Fitting a nanobody to a SusC/RagA family protein

A protein surface built mostly from β-strands poses an awkward chemical problem when its greasy side chains lie among polar and charged ones. A binder must cover the greasy groups while replacing the hydrogen bonds that their neighbours lose as water leaves. The site here is such a surface, on a TonB-linked outer membrane protein of the SusC/RagA family from Marinilabiliaceae, and the sequence may represent just one domain.

Target: MRILGERKIKLLILSLIICASCAREAYNISFNGVIVDEETNCPVPLSSIQSFCLYQQNIDESASQKVSTLSDSLGQFHIKFDKGYRVSMTVEASDYENKFLQFKPYNSQKPDTIYLKRKHVYQTSTAPIRVDEASPE

Starting nanobody: QVQLVESGGGLVQAGDSLRLSCAASGRDFRFYNMGWFRQAPGKERERVASIVWILDKTDYADSVKGRFTISRDNAKRTLYLQMNTLKPEDTAVYYCAAQEDDEYDYWGQGTQVTVSS

Computed backbone of the complex, before any changes:
Amino acid sequence: MRILGERKIKLLILSLIICASCAREAYNISFNGVIVDEETNCPVPLSSIQSFCLYQQNIDESASQKVSTLSDSLGQFHIKFDKGYRVSMTVEASDYENKFLQFKPYNSQKPDTIYLKRKHVYQTSTAPIRVDEASPE
Amino acid sequence: QVQLVESGGGLVQAGDSLRLSCAASGRDFRFYNMGWFRQAPGKERERVASIVWILDKTDYADSVKGRFTISRDNAKRTLYLQMNTLKPEDTAVYYCAAQEDDEYDYWGQGTQVTVSS
């Protein structure tokens, strides 16, 4: 017994198309943000921000638009995308742990402030400390 | 909905190399930040390495820089951790993980790596 006839197959295909076309894409996406040290609340300038926005390319596939920028002297940045339904960001700065975040652009203004955590420095304690005349022992 | 399965753990001697594999599946797996974590007995789980798959953007913990290499193979949908110059301090359960938002929400079961002196 065939559960799916030719008409039901066409309805299933149409349903898949309708579900794909119902994806909530935002257009002319724009974000302002500031990169901040989470402990001091001081701005973190020259942070590298690599971002991409995922959009529906066709019924079966997604694609992305990629943008890269740096935070300015006040830790501020601005990013624009033409369209999409999910934004991803990677933020990098010297002496900070890298930060990754994702959000849906149509419901939120997610990145006003991005807090970075300083790295825990494991490796420096293995090197001899060079103090003036008191070293080495 | 990312599914993760690790393999490749085992017992090795200090100085040896080992390669861990993580088979990744799911519709949007390429758009995740993925990583390797490890947890030694009595210690907190720590990040070892991570990659934003689509950007090929990697990051490493300082303790493994220059010794470990994270990579991926799109055709095999597999994340790798090449571990060279292994030390007894690298002994841990290693986990593959995927980050959808601010937290890693998807984890594999883990694979044991033991490095003897």
């Amino acid at each position: 017994m065939r559960i799916l006839g030719e008409r039901k197959i066409k309805l299933l295909i149409l349903s898949l198309i309708i579900c794909a076309s119902c994806a909530r894409e935002a257009y002319n996406i724009s974000f302002n943000g500031v990169i901040v040290d989470e402990e001091t609340n001081c701005p973190v300038p020259l942070s590298s921000i690599q971002s991409f926005c995922l959009y529906q390319q066709n019924i079966d596939e997604s694609a992305s638009q990629k943008v890269s920028t740096l935070s300015d002297s006040l830790g501020q940045f601005h990013i624009k995308f033409d369209k999409g339904y999910r934004v991803s960001m990677t933020v990098e700065a010297s002496d900070y742990e890298n930060k990754f975040l994702q959000f849906k652009p149509y419901n939120s203004q997610k990145p006003d402030t991005i807090y970075l955590k300083r790295k825990h420095v494991y490796q420096t304690s293995t090197a001899p400390i060079r103090v003036d005349e008191a070293s080495p022992e | 909905q990312v599914q993760l399965v690790e393999s490749g753990g085992g017992l090795v001697q200090a100085g040896d190399s080992l390669r861990l594999s993580c088979a990744a599946s799911g519709r949007d797996f390429r758009f995740y930040n993925m990583g390797w974590f490890r947890q030694a007995p009595g210690k907190e789980r720590e990040r070892v390495a991570s990659i934003v798959w689509i950007l090929d953007k990697t990051d490493y913990a300082d303790s493994v820089k220059g010794r470990f290499t994270i990579s991926r193979d799109n055709a095999k949908r597999t994340l790798y951790l090449q571990m060279n110059t292994l030390k007894p301090e690298d002994t841990a359960v290693y986990y593959c993980a995927a980050q959808e938002d601010d937290e890693y929400d998807y984890w594999g079961q883990g694979t044991q790596v033991t490095v003897s002196s």

Every structure and outcome here is computed, with no binding tested in the laboratory. Residues are numbered sequentially along each chain, not by an antibody scheme. Each swap changes the nanobody, mostly as a single substitution, in one of its three binding loops, CDR1 to CDR3.

The first variant makes D101E in CDR3. The starting design has no reliable placement on the target, so the aspartate has no known partners. The modelled interaction gets stronger, and this variant becomes the running best. E101 only grazes target F100, L101 and Q102. Its longer reach may help, but such light contacts do not explain the gain.

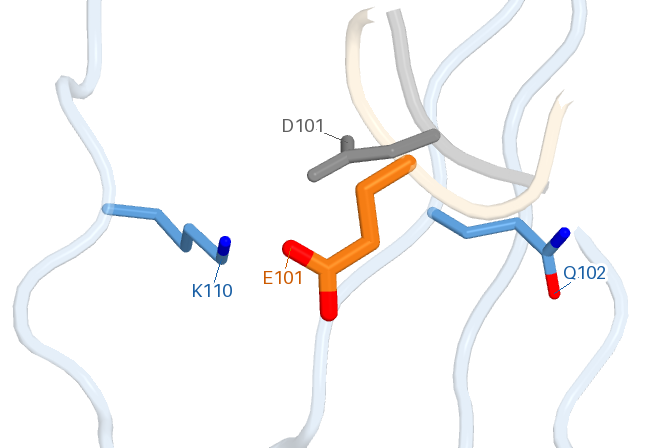
D101E near target Q102 and K110, with the old side chain gray, the new one orange and target residues blue. Throughout, dashed lines are the polar contacts of just the one model drawn; the text follows the consensus of the predictions, so the two can differ.

The next variant combines I54F in CDR2 with E100D in CDR3. I54 rests on target F52, while E100 forms a salt bridge with target R86 and a backbone hydrogen bond to target Q102. Predicted affinity is lower, and the pair is dropped. The nanobody can no longer be placed with confidence, and either the bulkier ring or the shorter acid could be responsible.

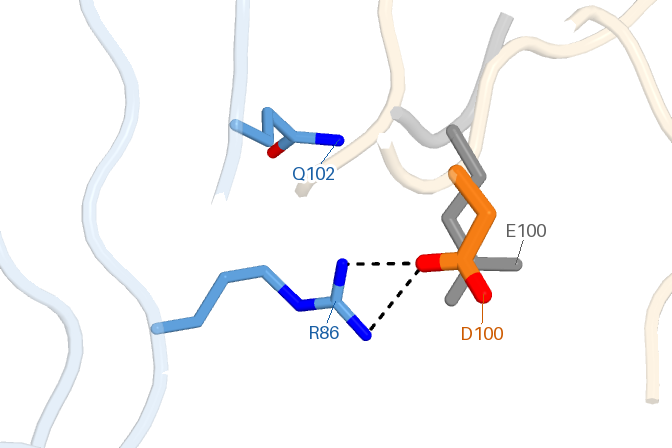
E100D beside target R86 and Q102.

In CDR1, D28M replaces an aspartate that lies against target L54 and hydrogen bonds to target Y85. The modelled interaction gets much weaker, and no dependable pose remains. Methionine could suit a leucine neighbour, but it is a poor substitute for a carboxylate at the tyrosine hydroxyl.

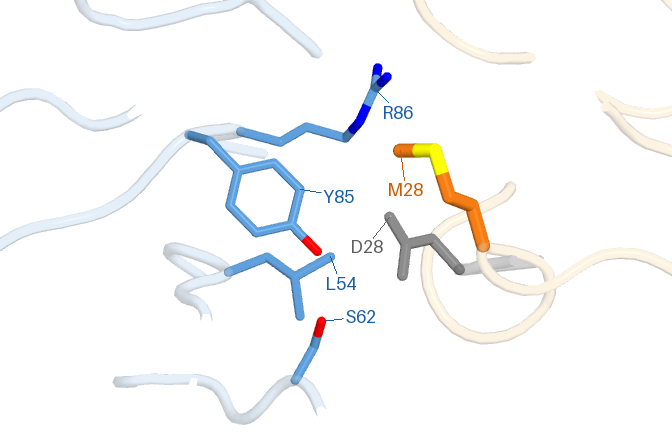
D28M laid onto the earlier pose, near target L54, S62, Y85 and R86.

D28L offers the same target residues, L54 and Y85, a branched side chain closer to aspartate in shape. Predicted affinity is far lower, again without a clear pose. Shape and greasy contact apparently cannot replace the polar group.

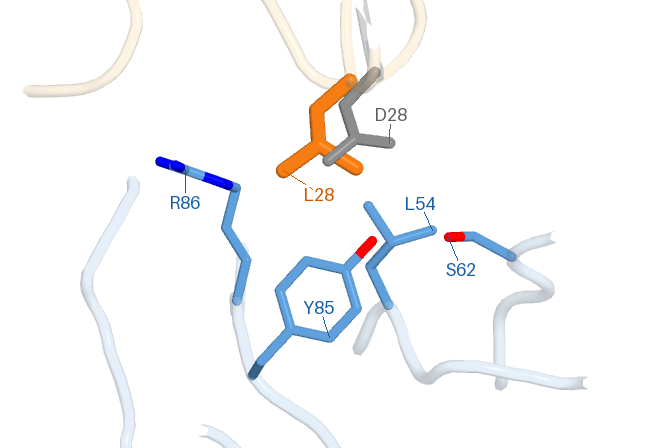
D28L laid onto the earlier pose, near target L54, S62, Y85 and R86.

Another variant lengthens that acid with D28E and adds V52T in CDR2, where valine sits against target F100. The modelled interaction is much weaker, and the placement becomes uncertain. Glutamate may overshoot target Y85, or threonine's hydroxyl may sit badly against the ring. The paired result cannot separate these possibilities.

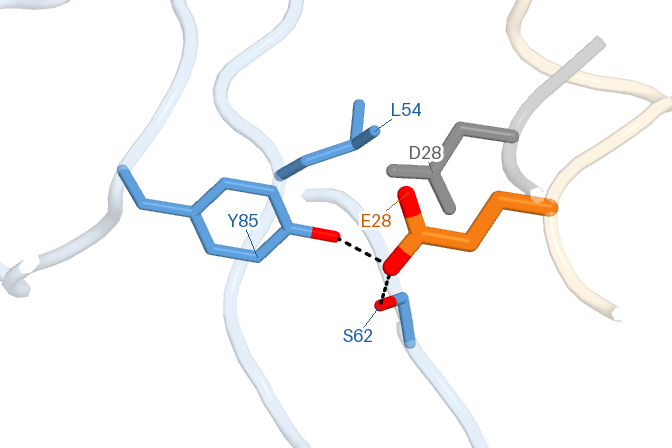
D28E near target L54, S62 and Y85.

F31Y in CDR1 comes together with L55I in CDR2. F31 lies across target F52, C53, L54, R86, V87 and S88, and L55 covers target Q50, F52 and T90. Predicted affinity is higher, so both swaps join D101E in the running best. The pose shifts, with I55 keeping leucine's partners and Y31 lying on target F52, L54 and S64. The tyrosine also hydrogen bonds to S64, a plausible benefit, although this variant cannot divide the credit.

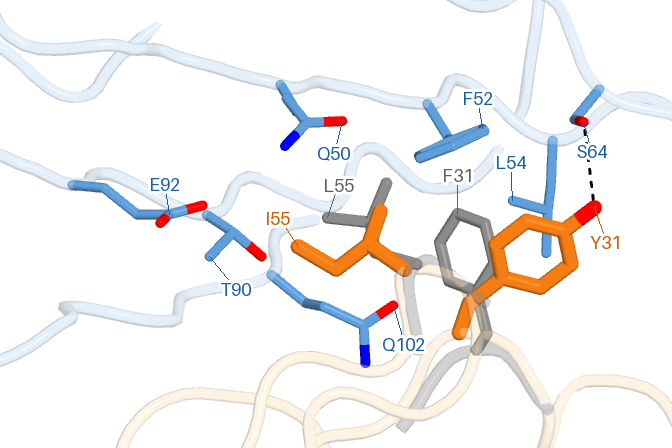
F31Y and L55I among target Q50, F52, L54, S64 and T90.

D28N removes the charge from an aspartate that now contacts target L54, hydrogen bonds to target Y85 and forms a salt bridge with target R86. The modelled interaction gets far weaker, leaving no trustworthy pose. Asparagine is similar in size and still polar, so the negative charge probably matters, as the methionine and leucine results also suggest.

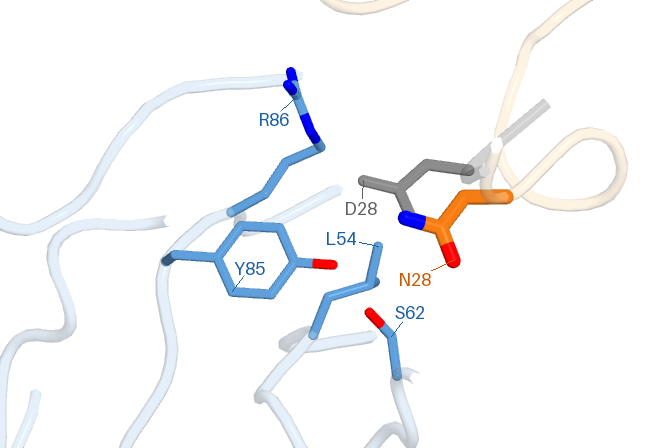
D28N laid onto the earlier pose, near target L54, S62, Y85 and R86.

E100D is now made alone. The glutamate lies against target R86 and pairs with its charge, while its backbone bonds to target Q102. Predicted affinity is higher, and the swap is carried into the running best. D100 keeps the salt bridge and backbone bond, and nanobody Q99 gains its own backbone bond to Q102. The shorter acid may let CDR3 settle closer to the strand. This casts suspicion on I54F in the earlier pairing, though the background has also changed.

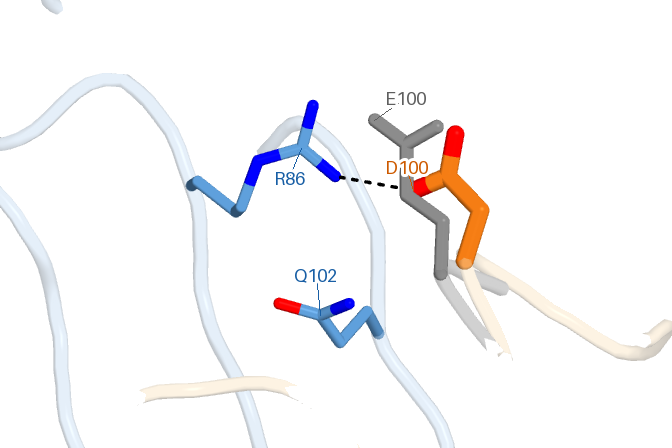
E100D beside target R86 and Q102.

D56G strips the side chain from a CDR2 residue with no lasting target contact. The modelled interaction becomes much weaker. Glycine makes no steady contact either, so the contacts offer no explanation. Its flexible backbone may loosen the loop that presents the neighbouring I55.

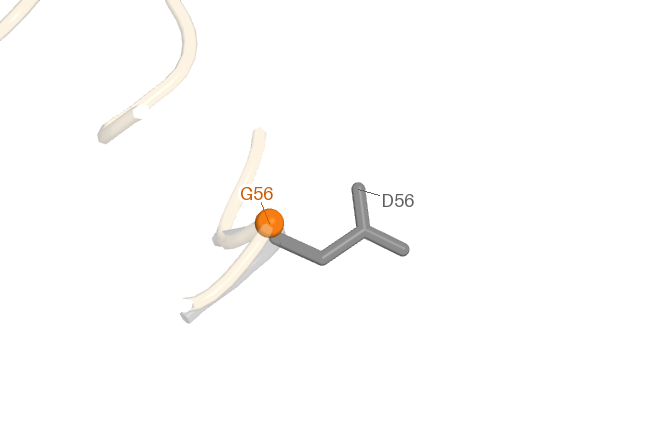
D56G, with no target residue close enough to draw.

R30E reverses a charge in CDR1, at another position without a steady partner. Predicted affinity is essentially unchanged, and the running best keeps arginine. The glutamate also stays free of the target, which likely explains why either charge is tolerated.

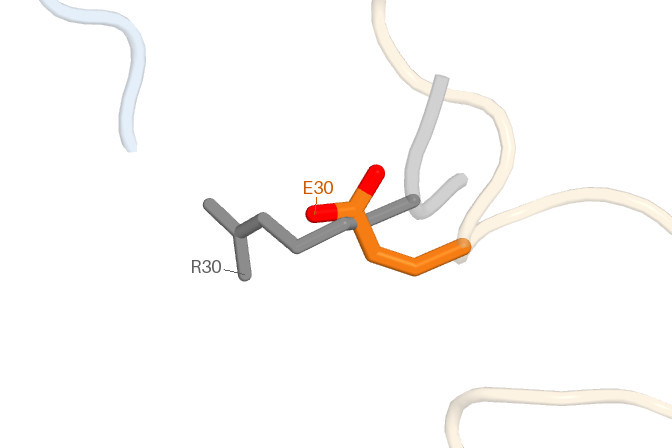
R30E, with no target residue close enough to draw.

Y31F removes the hydroxyl from the ring that lies on target F52, L54 and S64 and hydrogen bonds to the serine. The modelled interaction gets weaker. Phenylalanine touches the same residues but loses the hydrogen bond. Because only the hydroxyl changes, this variant supports a contribution from tyrosine independent of L55I.

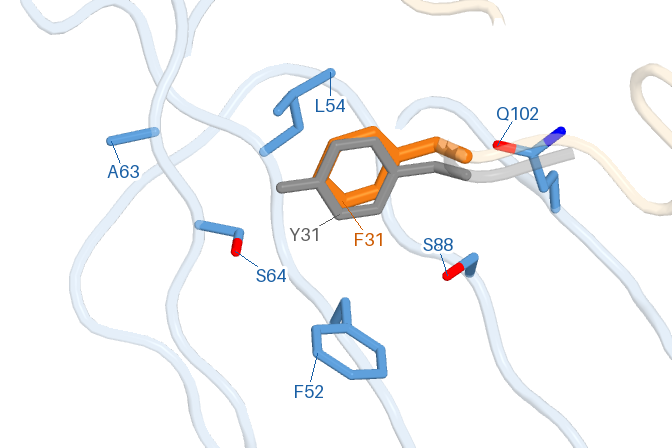
Y31F near target F52, L54 and S64.

In CDR3, Q99K replaces a glutamine that rests on target F100, hydrogen bonds to that residue's backbone and makes a backbone bond to target Q102. Predicted affinity is much lower, and no convincing pose is found. Glutamine's amide can both donate and accept hydrogen bonds at a strand edge. Lysine's side chain only donates, and its charge may be costly to bury.

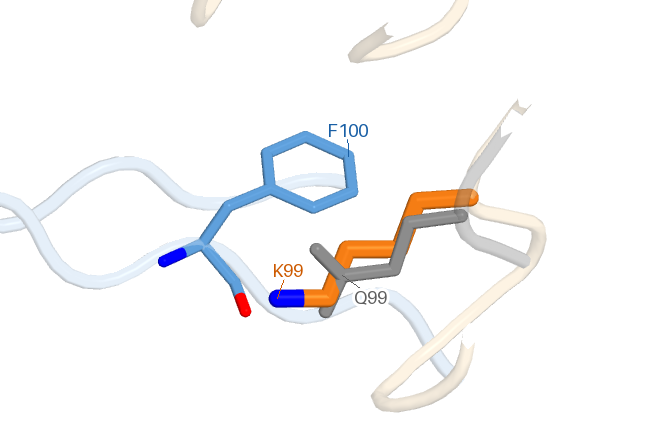
Q99K laid onto the earlier pose, beside target F100.

I55S puts a small polar residue where isoleucine covers target Q50, F52 and T90. The modelled interaction is far weaker. Serine holds no steady contact and the pose shifts. Nanobody R27 and D28 pick up contacts with target D60 and S62, respectively, but D28 loses its packing on target L54 and Y85, and Y31 leaves target F52. The bulk of isoleucine appears to help seat CDR1 as well as its own loop.

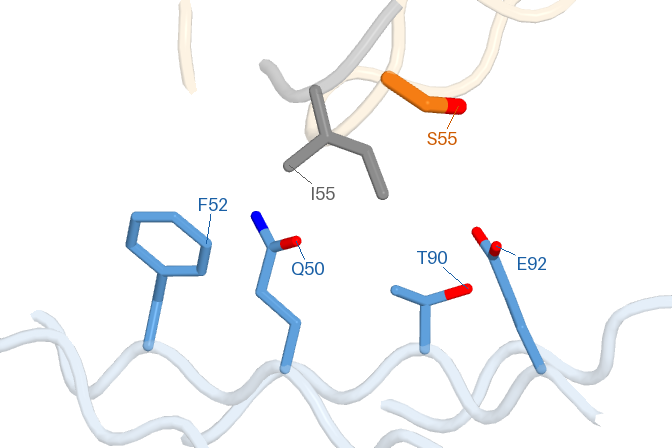
I55S near target Q50, F52, T90 and E92.

R27Q changes a CDR1 arginine that hydrogen bonds to target S62. Predicted affinity comes out much lower. Glutamine finds no lasting partner, and in the shifted pose D28 no longer packs against target Y85, while Q99 loses its backbone bond to target Q102. Arginine's reach or charge probably helps hold the whole nanobody in register.

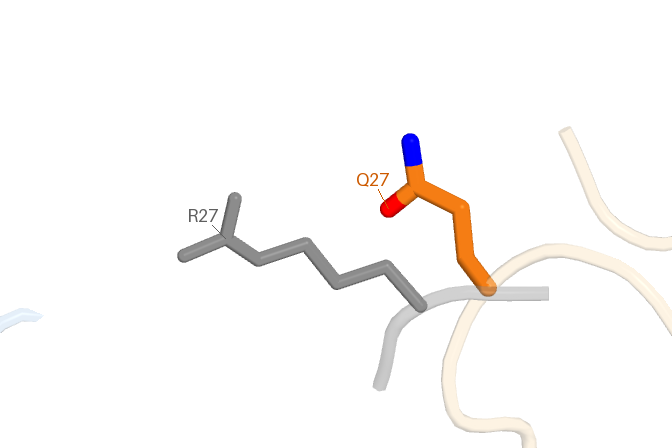
R27Q with the old binder laid onto the new pose and no target residue close enough to draw.

Y31L exchanges the tyrosine on target F52, L54 and S64 for a nonaromatic side chain. The modelled interaction gets much weaker, and the pose is no longer well defined. The loss exceeds that with phenylalanine, suggesting that the flat ring contributes in addition to the hydroxyl.

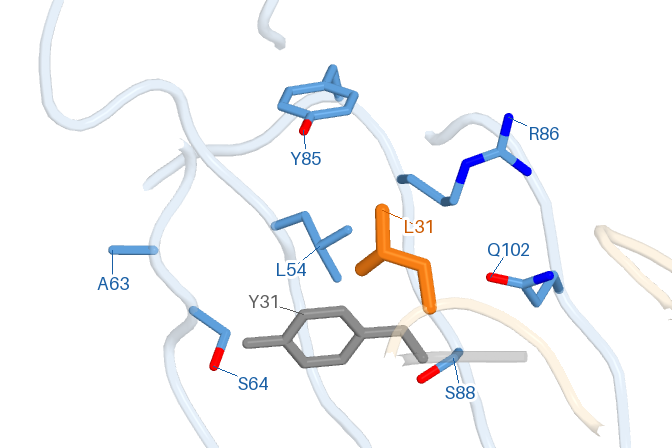
Y31L laid onto the earlier pose, near target L54, S64, Y85 and R86.

Next door, Y32I replaces a tyrosine that only brushes target R86, F100 and Q102. Predicted affinity is far lower, with no reliable placement. Those faint contacts do not account for the loss, but the ring may support the shape of the loops.

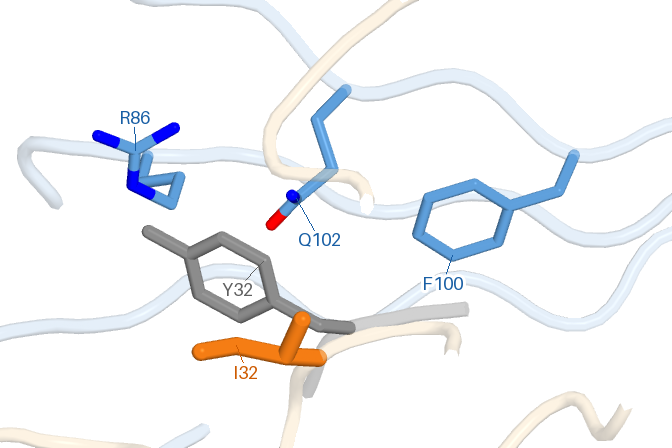
Y32I laid onto the earlier pose, near target R86, F100 and Q102.

I55N and T58D are made together in CDR2. I55 covers target Q50, F52 and T90, whereas T58 scarcely meets target N98. The modelled interaction gets weaker, and neither swap is kept. N55 hydrogen bonds to target E92, and D58 has no steady contact. As the pose shifts, R27 trades its bond with target S62 for contact with D60, and D28 moves toward S62, giving up target L54 and its bond to Y85. The resemblance to I55S points to lost greasy bulk, though T58D may contribute.

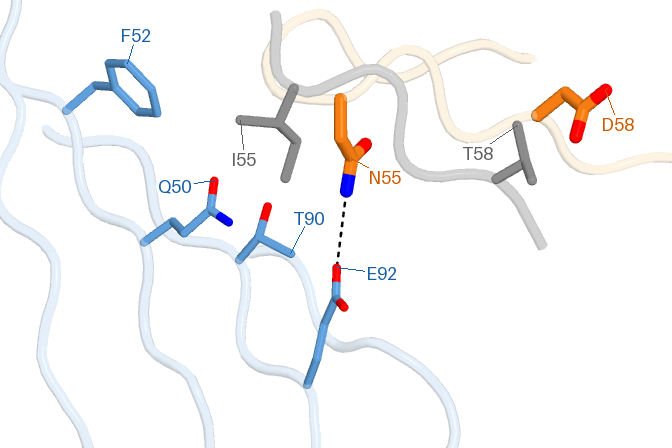
I55N and T58D, with target Q50, F52, T90 and E92.

The best design overall carries F31Y, L55I, E100D and D101E. Its predicted affinity is far higher than that of the starting nanobody, although confidence in the modelled interface is only moderate.

Final nanobody: QVQLVESGGGLVQAGDSLRLSCAASGRDFRYYNMGWFRQAPGKERERVASIVWIIDKTDYADSVKGRFTISRDNAKRTLYLQMNTLKPEDTAVYYCAAQDEDEYDYWGQGTQVTVSS

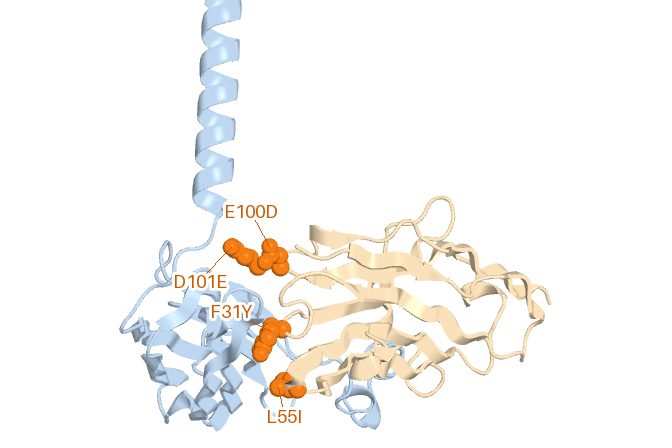
The final complex, with the target pale blue, the nanobody pale orange and the side chains that differ from the start as orange spheres.

For this target, the predictions favor greasy contacts framed by precisely placed polar groups. In CDR1, they favor arginine at 27 for target S62, aspartate at 28 for target S62 and Y85, and tyrosine at 31, with its ring on target F52 and L54 and its hydroxyl at S64. In CDR2, hydrophobic I54 and I55 cover target F52, while V52 joins N33 of CDR1 on target F100 and K57 pairs with target E92. Of these, only position 55 is varied alone. In CDR3, they favor glutamine at 99 along the strand bearing target F100 and Q102, a short acid at 100 for target R86, and a longer acid at 101, which reaches target K110 in the final model.

The predictions argue against neutralizing position 28, losing the ring or hydroxyl at 31, making 55 small or polar, or putting glutamine at 27 or lysine at 99. They also favor keeping Y32 and D56 despite their sparse contacts, while position 30 tolerates either charge.